Biochemist: The target is a glutaredoxin from Pseudomonadota: MAKVEIYTRQTCGFCVRAKMLLQQKQVEFSEISIDEFPEKRAEMIERSQGRMTVPQIFINDKPIGGCDDLFDLHYDGSLDALLNK

The starting design is a 94-residue minibinder: GLKEKILENILLHVENEGYEYVNGKLKIGVFADGHVYPLIFVDGKWMLVSFEEYERIRKENEKEDYREEVLKFIKTPKFKEKLEEVIDEFLAKQ

Computed backbone of the complex, before any changes:
Amino acid sequence: MAKVEIYTRQTCGFCVRAKMLLQQKQVEFSEISIDEFPEKRAEMIERSQGRMTVPQIFINDKPIGGCDDLFDLHYDGSLDALLNK
Amino acid sequence: GLKEKILENILLHVENEGYEYVNGKLKIGVFADGHVYPLIFVDGKWMLVSFEEYERIRKENEKEDYREEVLKFIKTPKFKEKLEEVIDEFLAKQ
Repeated sequence: MAKVEIYTRQTCGFCVRAKMLLQQKQVEFSEISIDEFPEKRAEMIERSQGRMTVPQIFINDKPIGGCDDLFDLHYDGSLDALLNK
Repeated sequence: GLKEKILENILLHVENEGYEYVNGKLKIGVFADGHVYPLIFVDGKWMLVSFEEYERIRKENEKEDYREEVLKFIKTPKFKEKLEEVIDEFLAKQ
């Protein structure tokens, strides 16, 4: 099973949309709140090579990007392969 | 009410730099009362839209870049006045 991580904030609408897509795919994922754990914001920025906004999604430690990037993969049909579906 | 929740969450995103300016578009996605409300600036116009409309709009190519002007405007009190108009227009259509 793919290792999936998503960095989020509390009122982030795009974070909600990204999580809904992952849930629709029946994927377990680890949510990392940068509100609850402020030190995780610096980690997110480093791992994403400079992206400062949420969400940031990682699949098997590969930076996927944000909500738009996740949905692009979904629409072009490649997301399932990345998730080992 | 819903207007105030949407307004407050947008302003919080601006304060916390929780927005992106990509491909000539500024976008802020907020969550309120079980729904996602994308705020976008595109082609000189502020809009609050449904997520379905957002998905169509974000794929369109932009002709002009207003980055400096937009990022300056969102830090002014006039931005709040604009948001009130935009939210009112959106909610009136629901």

How does it sit?

Structural biologist: Every structure and binding effect here is a computed estimate, not a measurement. Binder G29 and F31, on strand 2, make backbone hydrogen bonds with target G13 and T11. The binder's helix 1 lies against the target loop carrying R9 and T11, while its helix 2 covers target F14 and reaches the acidic D68 and D72.

Biochemist: Take H13->R, E17->R, F51->Y and Y54->F. H13 touches target T11, E17 grazes target T53, F51 nestles among target F14, R17, C67 and F71, and Y54 hydrogen-bonds to target D68. This mutant binds better: agree or disagree?

Structural biologist: Disagree; predicted binding is far worse, with no reliable pose. Y54 gives up its hydroxyl while position 51 brings one into largely nonpolar surroundings, and either could hurt.

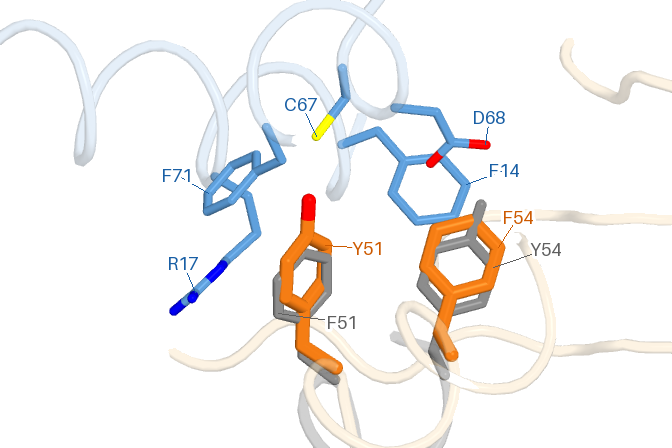
F51->Y and Y54->F overlaid on the earlier pose near target F14 and D68, with old side chains gray, new ones orange and target residues blue. Here and below, any dashes link polar atoms that lie close in one sampled model; only those that persist from model to model count as bonds in the text.

Biochemist: Better or worse after Y19->R, V30->I, F31->Y and E55->F? The first two positions hardly reach the target, F31 rests on target V16, and E55 sits near like-charged target D68.

Structural biologist: Much worse, apparently, with no convincing placement predicted. Any relief of charge repulsion seems outweighed.

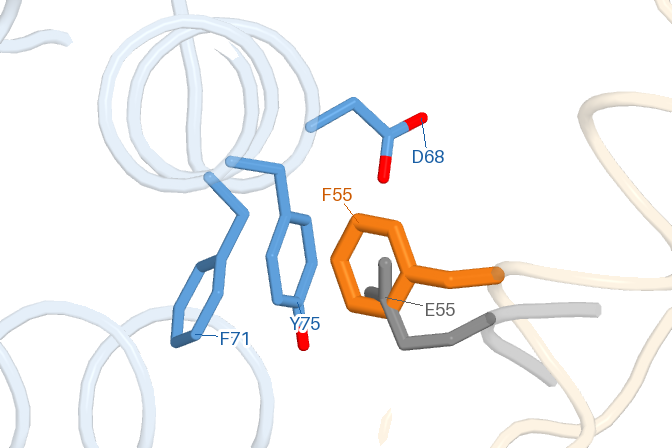
E55->F beside target D68, F71 and Y75.

Biochemist: H13->N, F31->M, F51->M and R58->N would impair recognition. True? R58 forms salt bridges with target D68 and D72.

Structural biologist: True, as modelled. N13 and N58 hydrogen-bond to target T11 and D68 respectively, but both salt bridges go. M31 loses the backbone bond, and M51 loses target C67 and F71. These losses probably add up.

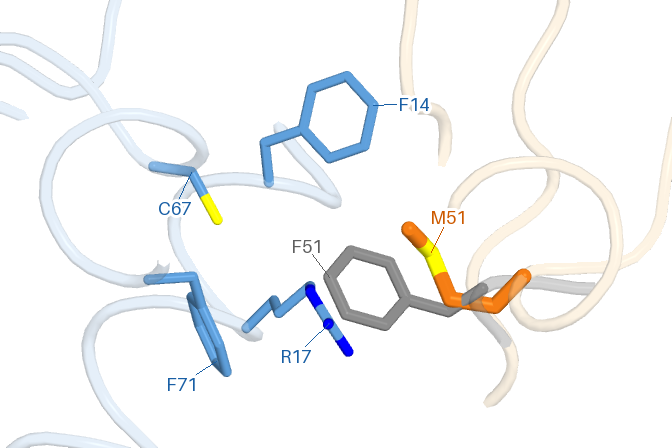
F51->M among target F14, R17, C67 and F71.

Biochemist: N16, on helix 1, leans on target R9. Would you agree that N16->L binds better?

Structural biologist: No, it is predicted to bind far worse and finds no dependable pose. A polar side chain presumably suits that charged neighbour better than leucine does.

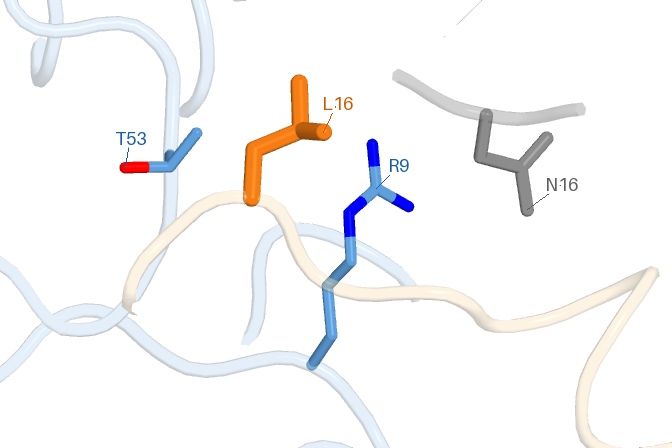
N16->L overlaid on the earlier pose near target R9 and T53.

Biochemist: What about L12->S, N16->Q, E20->P and I28->L? E20 hydrogen-bonds to target T53, while L12 and I28 skim target T11 and F14.

Structural biologist: Far worse in the prediction, with the placement uncertain. Proline cannot make that bond and may distort strand 1, though it is not tested alone.

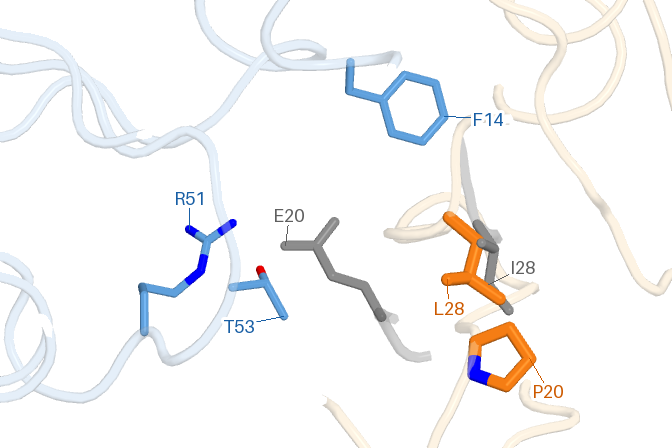
E20->P and I28->L overlaid on the earlier pose near target F14, R51 and T53.

Biochemist: P38, on strand 3, meets target F14. Is it true that H13->R, E20->I and P38->A would impair recognition?

Structural biologist: True, severely, and no clear pose is computed. Isoleucine cannot replace E20's hydrogen bond, and arginine may fit poorly beside target T11.

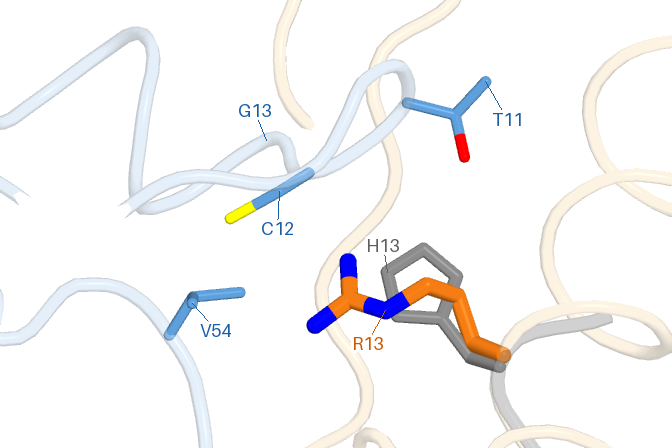
H13->R overlaid on the earlier pose near target T11, C12 and G13.

Biochemist: H13->Y, I28->H and F51->Y alter positions facing target T11 and F14. A better binder, agreed?

Structural biologist: Disagree; expect a much poorer one, without a settled pose. Both mutants carrying Y51 fare badly, but both also replace H13, so the cause stays open.

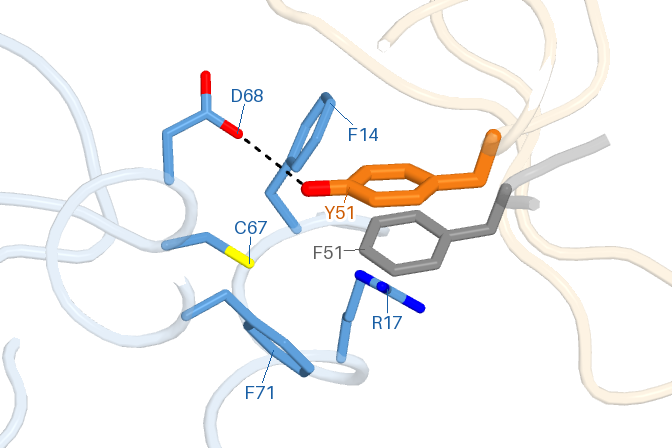
F51->Y among target F14, R17, C67 and F71.

Biochemist: Would binding rise or fall with E20->W, V30->F and Y54->E? Y54 lies against target F14 and D68.

Structural biologist: It is predicted to fall sharply, leaving no trustworthy pose. Glutamate could repel target D68, and the two bulky aromatics may not fit.

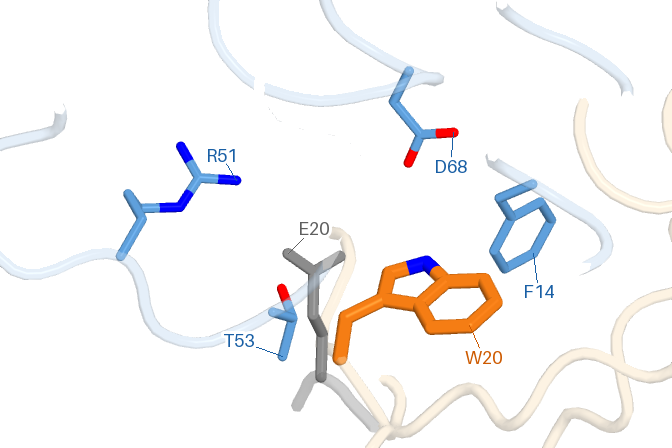
E20->W overlaid on the earlier pose near target R51 and T53.

Biochemist: V36, on strand 3, touches target G13, V16 and R17. V36->I would impair recognition: true?

Structural biologist: Not true; predicted recognition holds steady. Isoleucine touches the same residues, so its extra carbon seems to add little. The starting design remains the parent sequence.

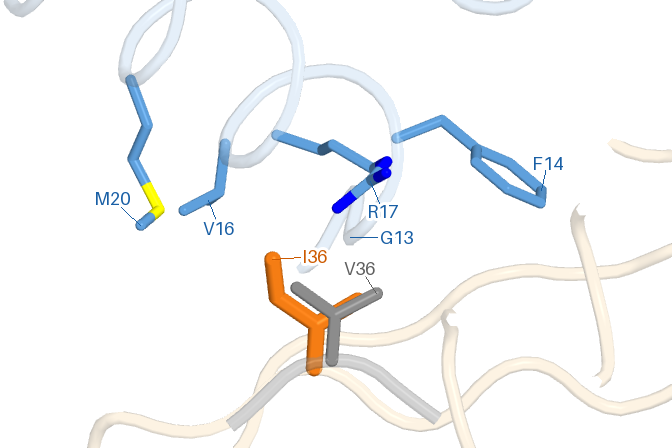
V36->I beside target G13, V16 and R17.

Biochemist: N9, on helix 1, rests against target T11. Suppose I claim N9->A binds better.

Structural biologist: The prediction agrees, and this becomes the parent sequence. Alanine keeps that contact, so the contact doesn't explain the gain; its preference for helices might.

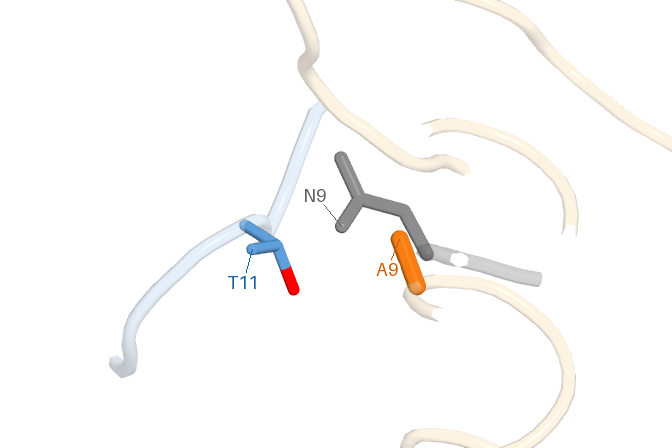
N9->A beside target T11.

Biochemist: Better or worse after A9->N, N16->K, G18->D and K59->R? In the parent sequence, these positions touch target T11, R9, T53 (faintly) and Y75, respectively.

Structural biologist: Far better, as modelled, and all four carry forward. D18, in a loop, forms a salt bridge with target R9, presses on target T53 and hydrogen-bonds to the backbone of target V54. K16 adds a backbone hydrogen bond with target R41, while R59 nearly leaves target Y75. The aspartate looks the likeliest contributor, though no mutant isolates it.

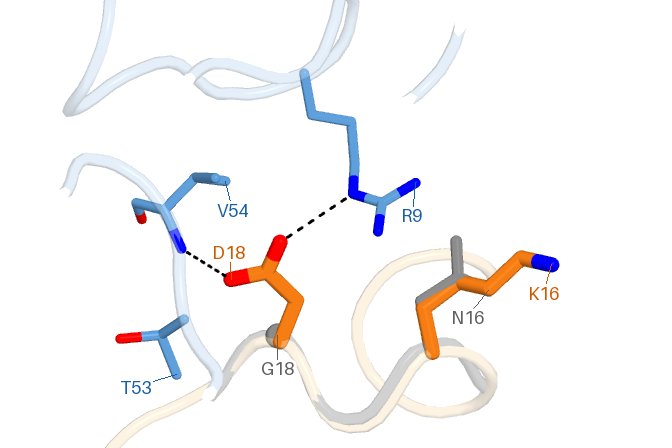
N16->K and G18->D near target R9, T53 and V54.

Biochemist: H13 now hydrogen-bonds to both the side chain and backbone of target T11. N9->E, H13->Q, K16->N and E55->D would impair recognition. True?

Structural biologist: True, the predicted loss is large. Q13 only brushes target T11 and C12, and N16 lacks the bond to target R41. D55 gains a salt bridge with target R17 and a hydrogen bond to target Y75, apparently too little to compensate.

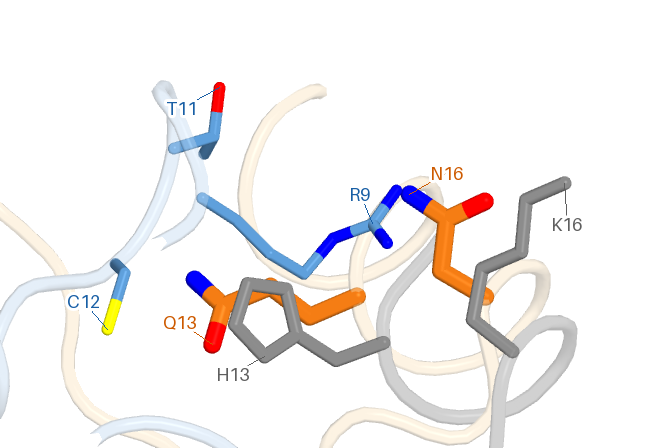
H13->Q and K16->N near target R9, T11 and C12.

Biochemist: P38->V, at the contact with target F14, makes a better binder. Agree?

Structural biologist: Disagree; it computes as about equal, so the parent sequence stands. Valine meets target F14 too, probably offering a similar small nonpolar surface.

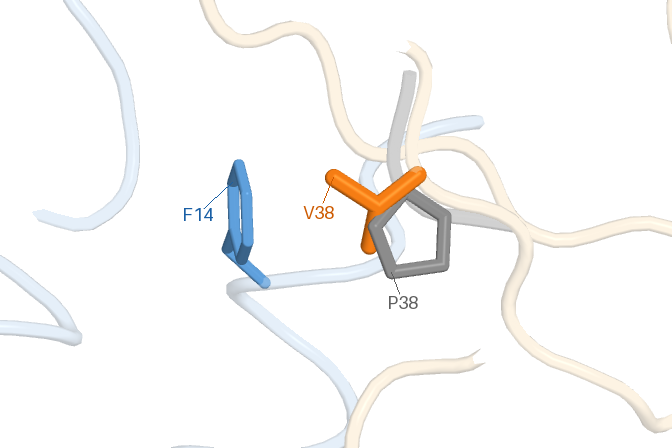
P38->V beside target F14.

Biochemist: Which way does binding go with L12->R, K27->Y and F51->Q? K27 forms a salt bridge with target D68.

Structural biologist: Far down, in the prediction, and no credible pose emerges. Losing both that charge pair and F51's aromatic packing is a plausible cause.

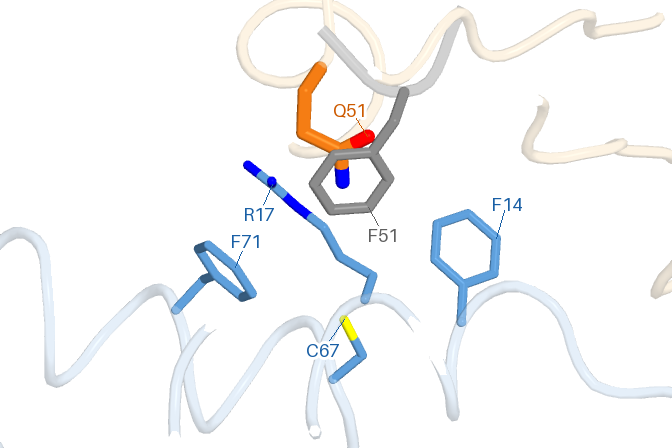
F51->Q among target F14, R17, C67 and F71.

Biochemist: K25->M, P38->F and K93->S would impair recognition: true? Of these, only P38 steadily touches the target, at F14.

Structural biologist: Not true; predicted recognition improves, making this the parent sequence. F38 covers target G13 as well as F14, and binder E55 engages target Y75. M25 and S93 make no lasting contact, which points to the larger ring, although indirect help from them is possible.

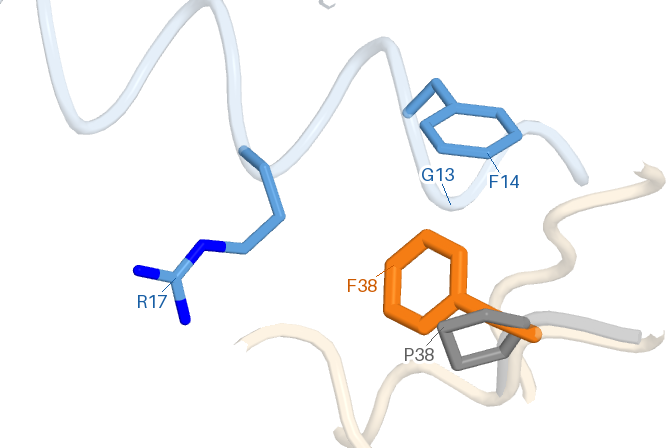
P38->F beside target G13, F14 and R17.

Biochemist: Consider H13->V, K27->V and V30->A. H13 contacts target R9, T11 and C12, K27 contacts target F14 and D68, and V30 is peripheral. Better, would you agree?

Structural biologist: No, modelled binding is much worse. V13 loses the hydrogen bonds to target T11, V27 loses the salt bridge, and F31's backbone bond disappears. Short nonpolar side chains seemingly cannot replace those polar anchors.

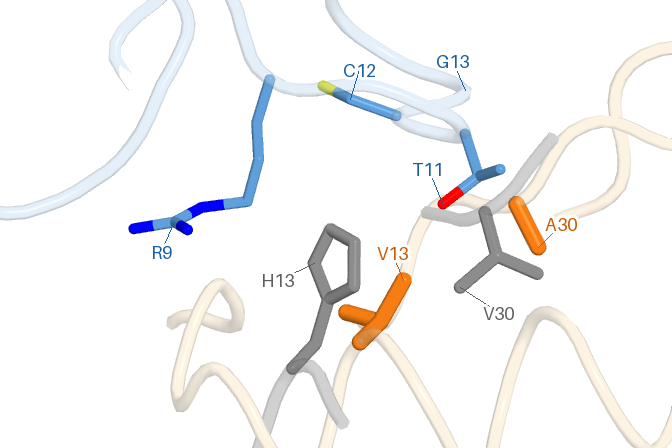
H13->V and V30->A near target R9, T11, C12 and G13.

Biochemist: Better or worse with K16->N, F31->E, F38->V and K78->E? K16 touches target R9, F31 target T11 and V16, and F38 target G13 and F14; K78 has no steady partner.

Structural biologist: Worse, by the prediction. N16 and E31 keep their contacts, but V38 loses target G13, and D18 no longer presses on target T53. Thinner packing may be responsible.

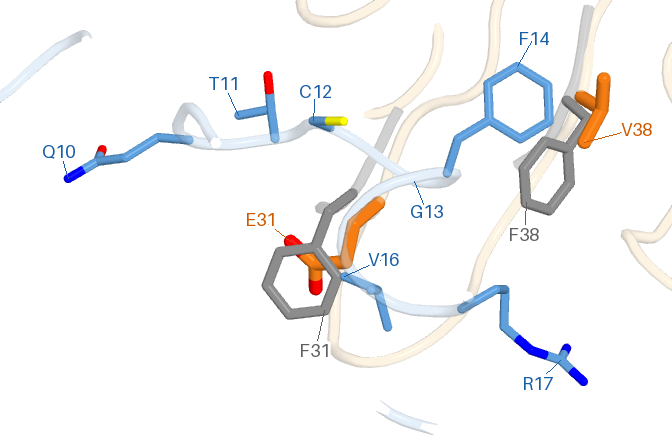
F31->E and F38->V near target T11, G13, F14 and V16.

Biochemist: G29 pairs backbone to backbone with target G13. Is it true that G29->N would impair recognition?

Structural biologist: True, and the expected damage is large. Asparagine contacts target C12, G13 and F14 and bonds to that glycine's backbone, but binder N9 and H13 lose contacts with target T11. A side chain here probably wedges the surfaces apart.

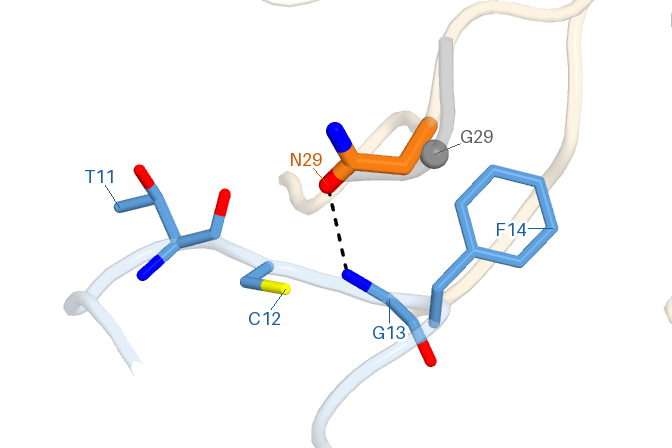
G29->N beside target T11, C12, G13 and F14.

Biochemist: Which design comes out best?

Structural biologist: The one carrying N16->K, G18->D, K25->M, P38->F, K59->R and K93->S, predicted to bind far better than the start, with a confidently modelled interface: GLKEKILENILLHVEKEDYEYVNGMLKIGVFADGHVYFLIFVDGKWMLVSFEEYERIRRENEKEDYREEVLKFIKTPKFKEKLEEVIDEFLASQ

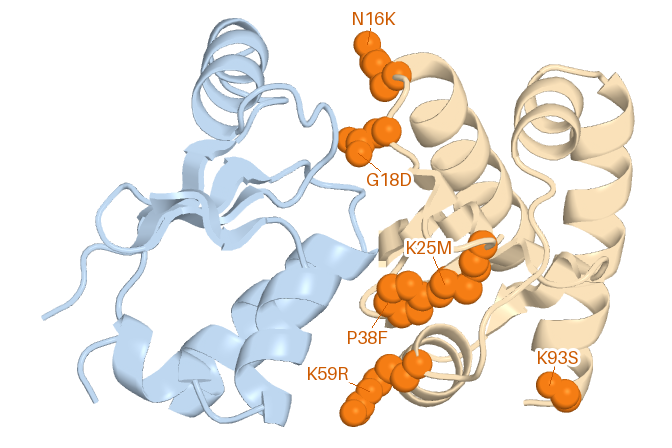
The whole final complex, with the target pale blue, the binder pale orange and side chains that differ from the start as orange spheres.

Biochemist: So what does this target want from a binder?

Structural biologist: The predictions favor close backbone pairing with target T11 and G13, with glycine at binder position 29. The target's loops suit polar partners: binder H13 for target T11, D18 and a polar residue at 16 for target R9, and E20 for target R51 and T53. The helical surface around target F14 and F71 suits aromatics at binder positions 38, 51 and 54, while target D68 and D72 suit the positive charges of binder K27 and R58.

Many of these preferences are inferred from grouped substitutions, including the cautions against replacing binder H13 or F51 and against removing those positive charges. The clearest things to avoid in the binder, each predicted to be costly alone, are leucine at 16 and asparagine in place of glycine at 29.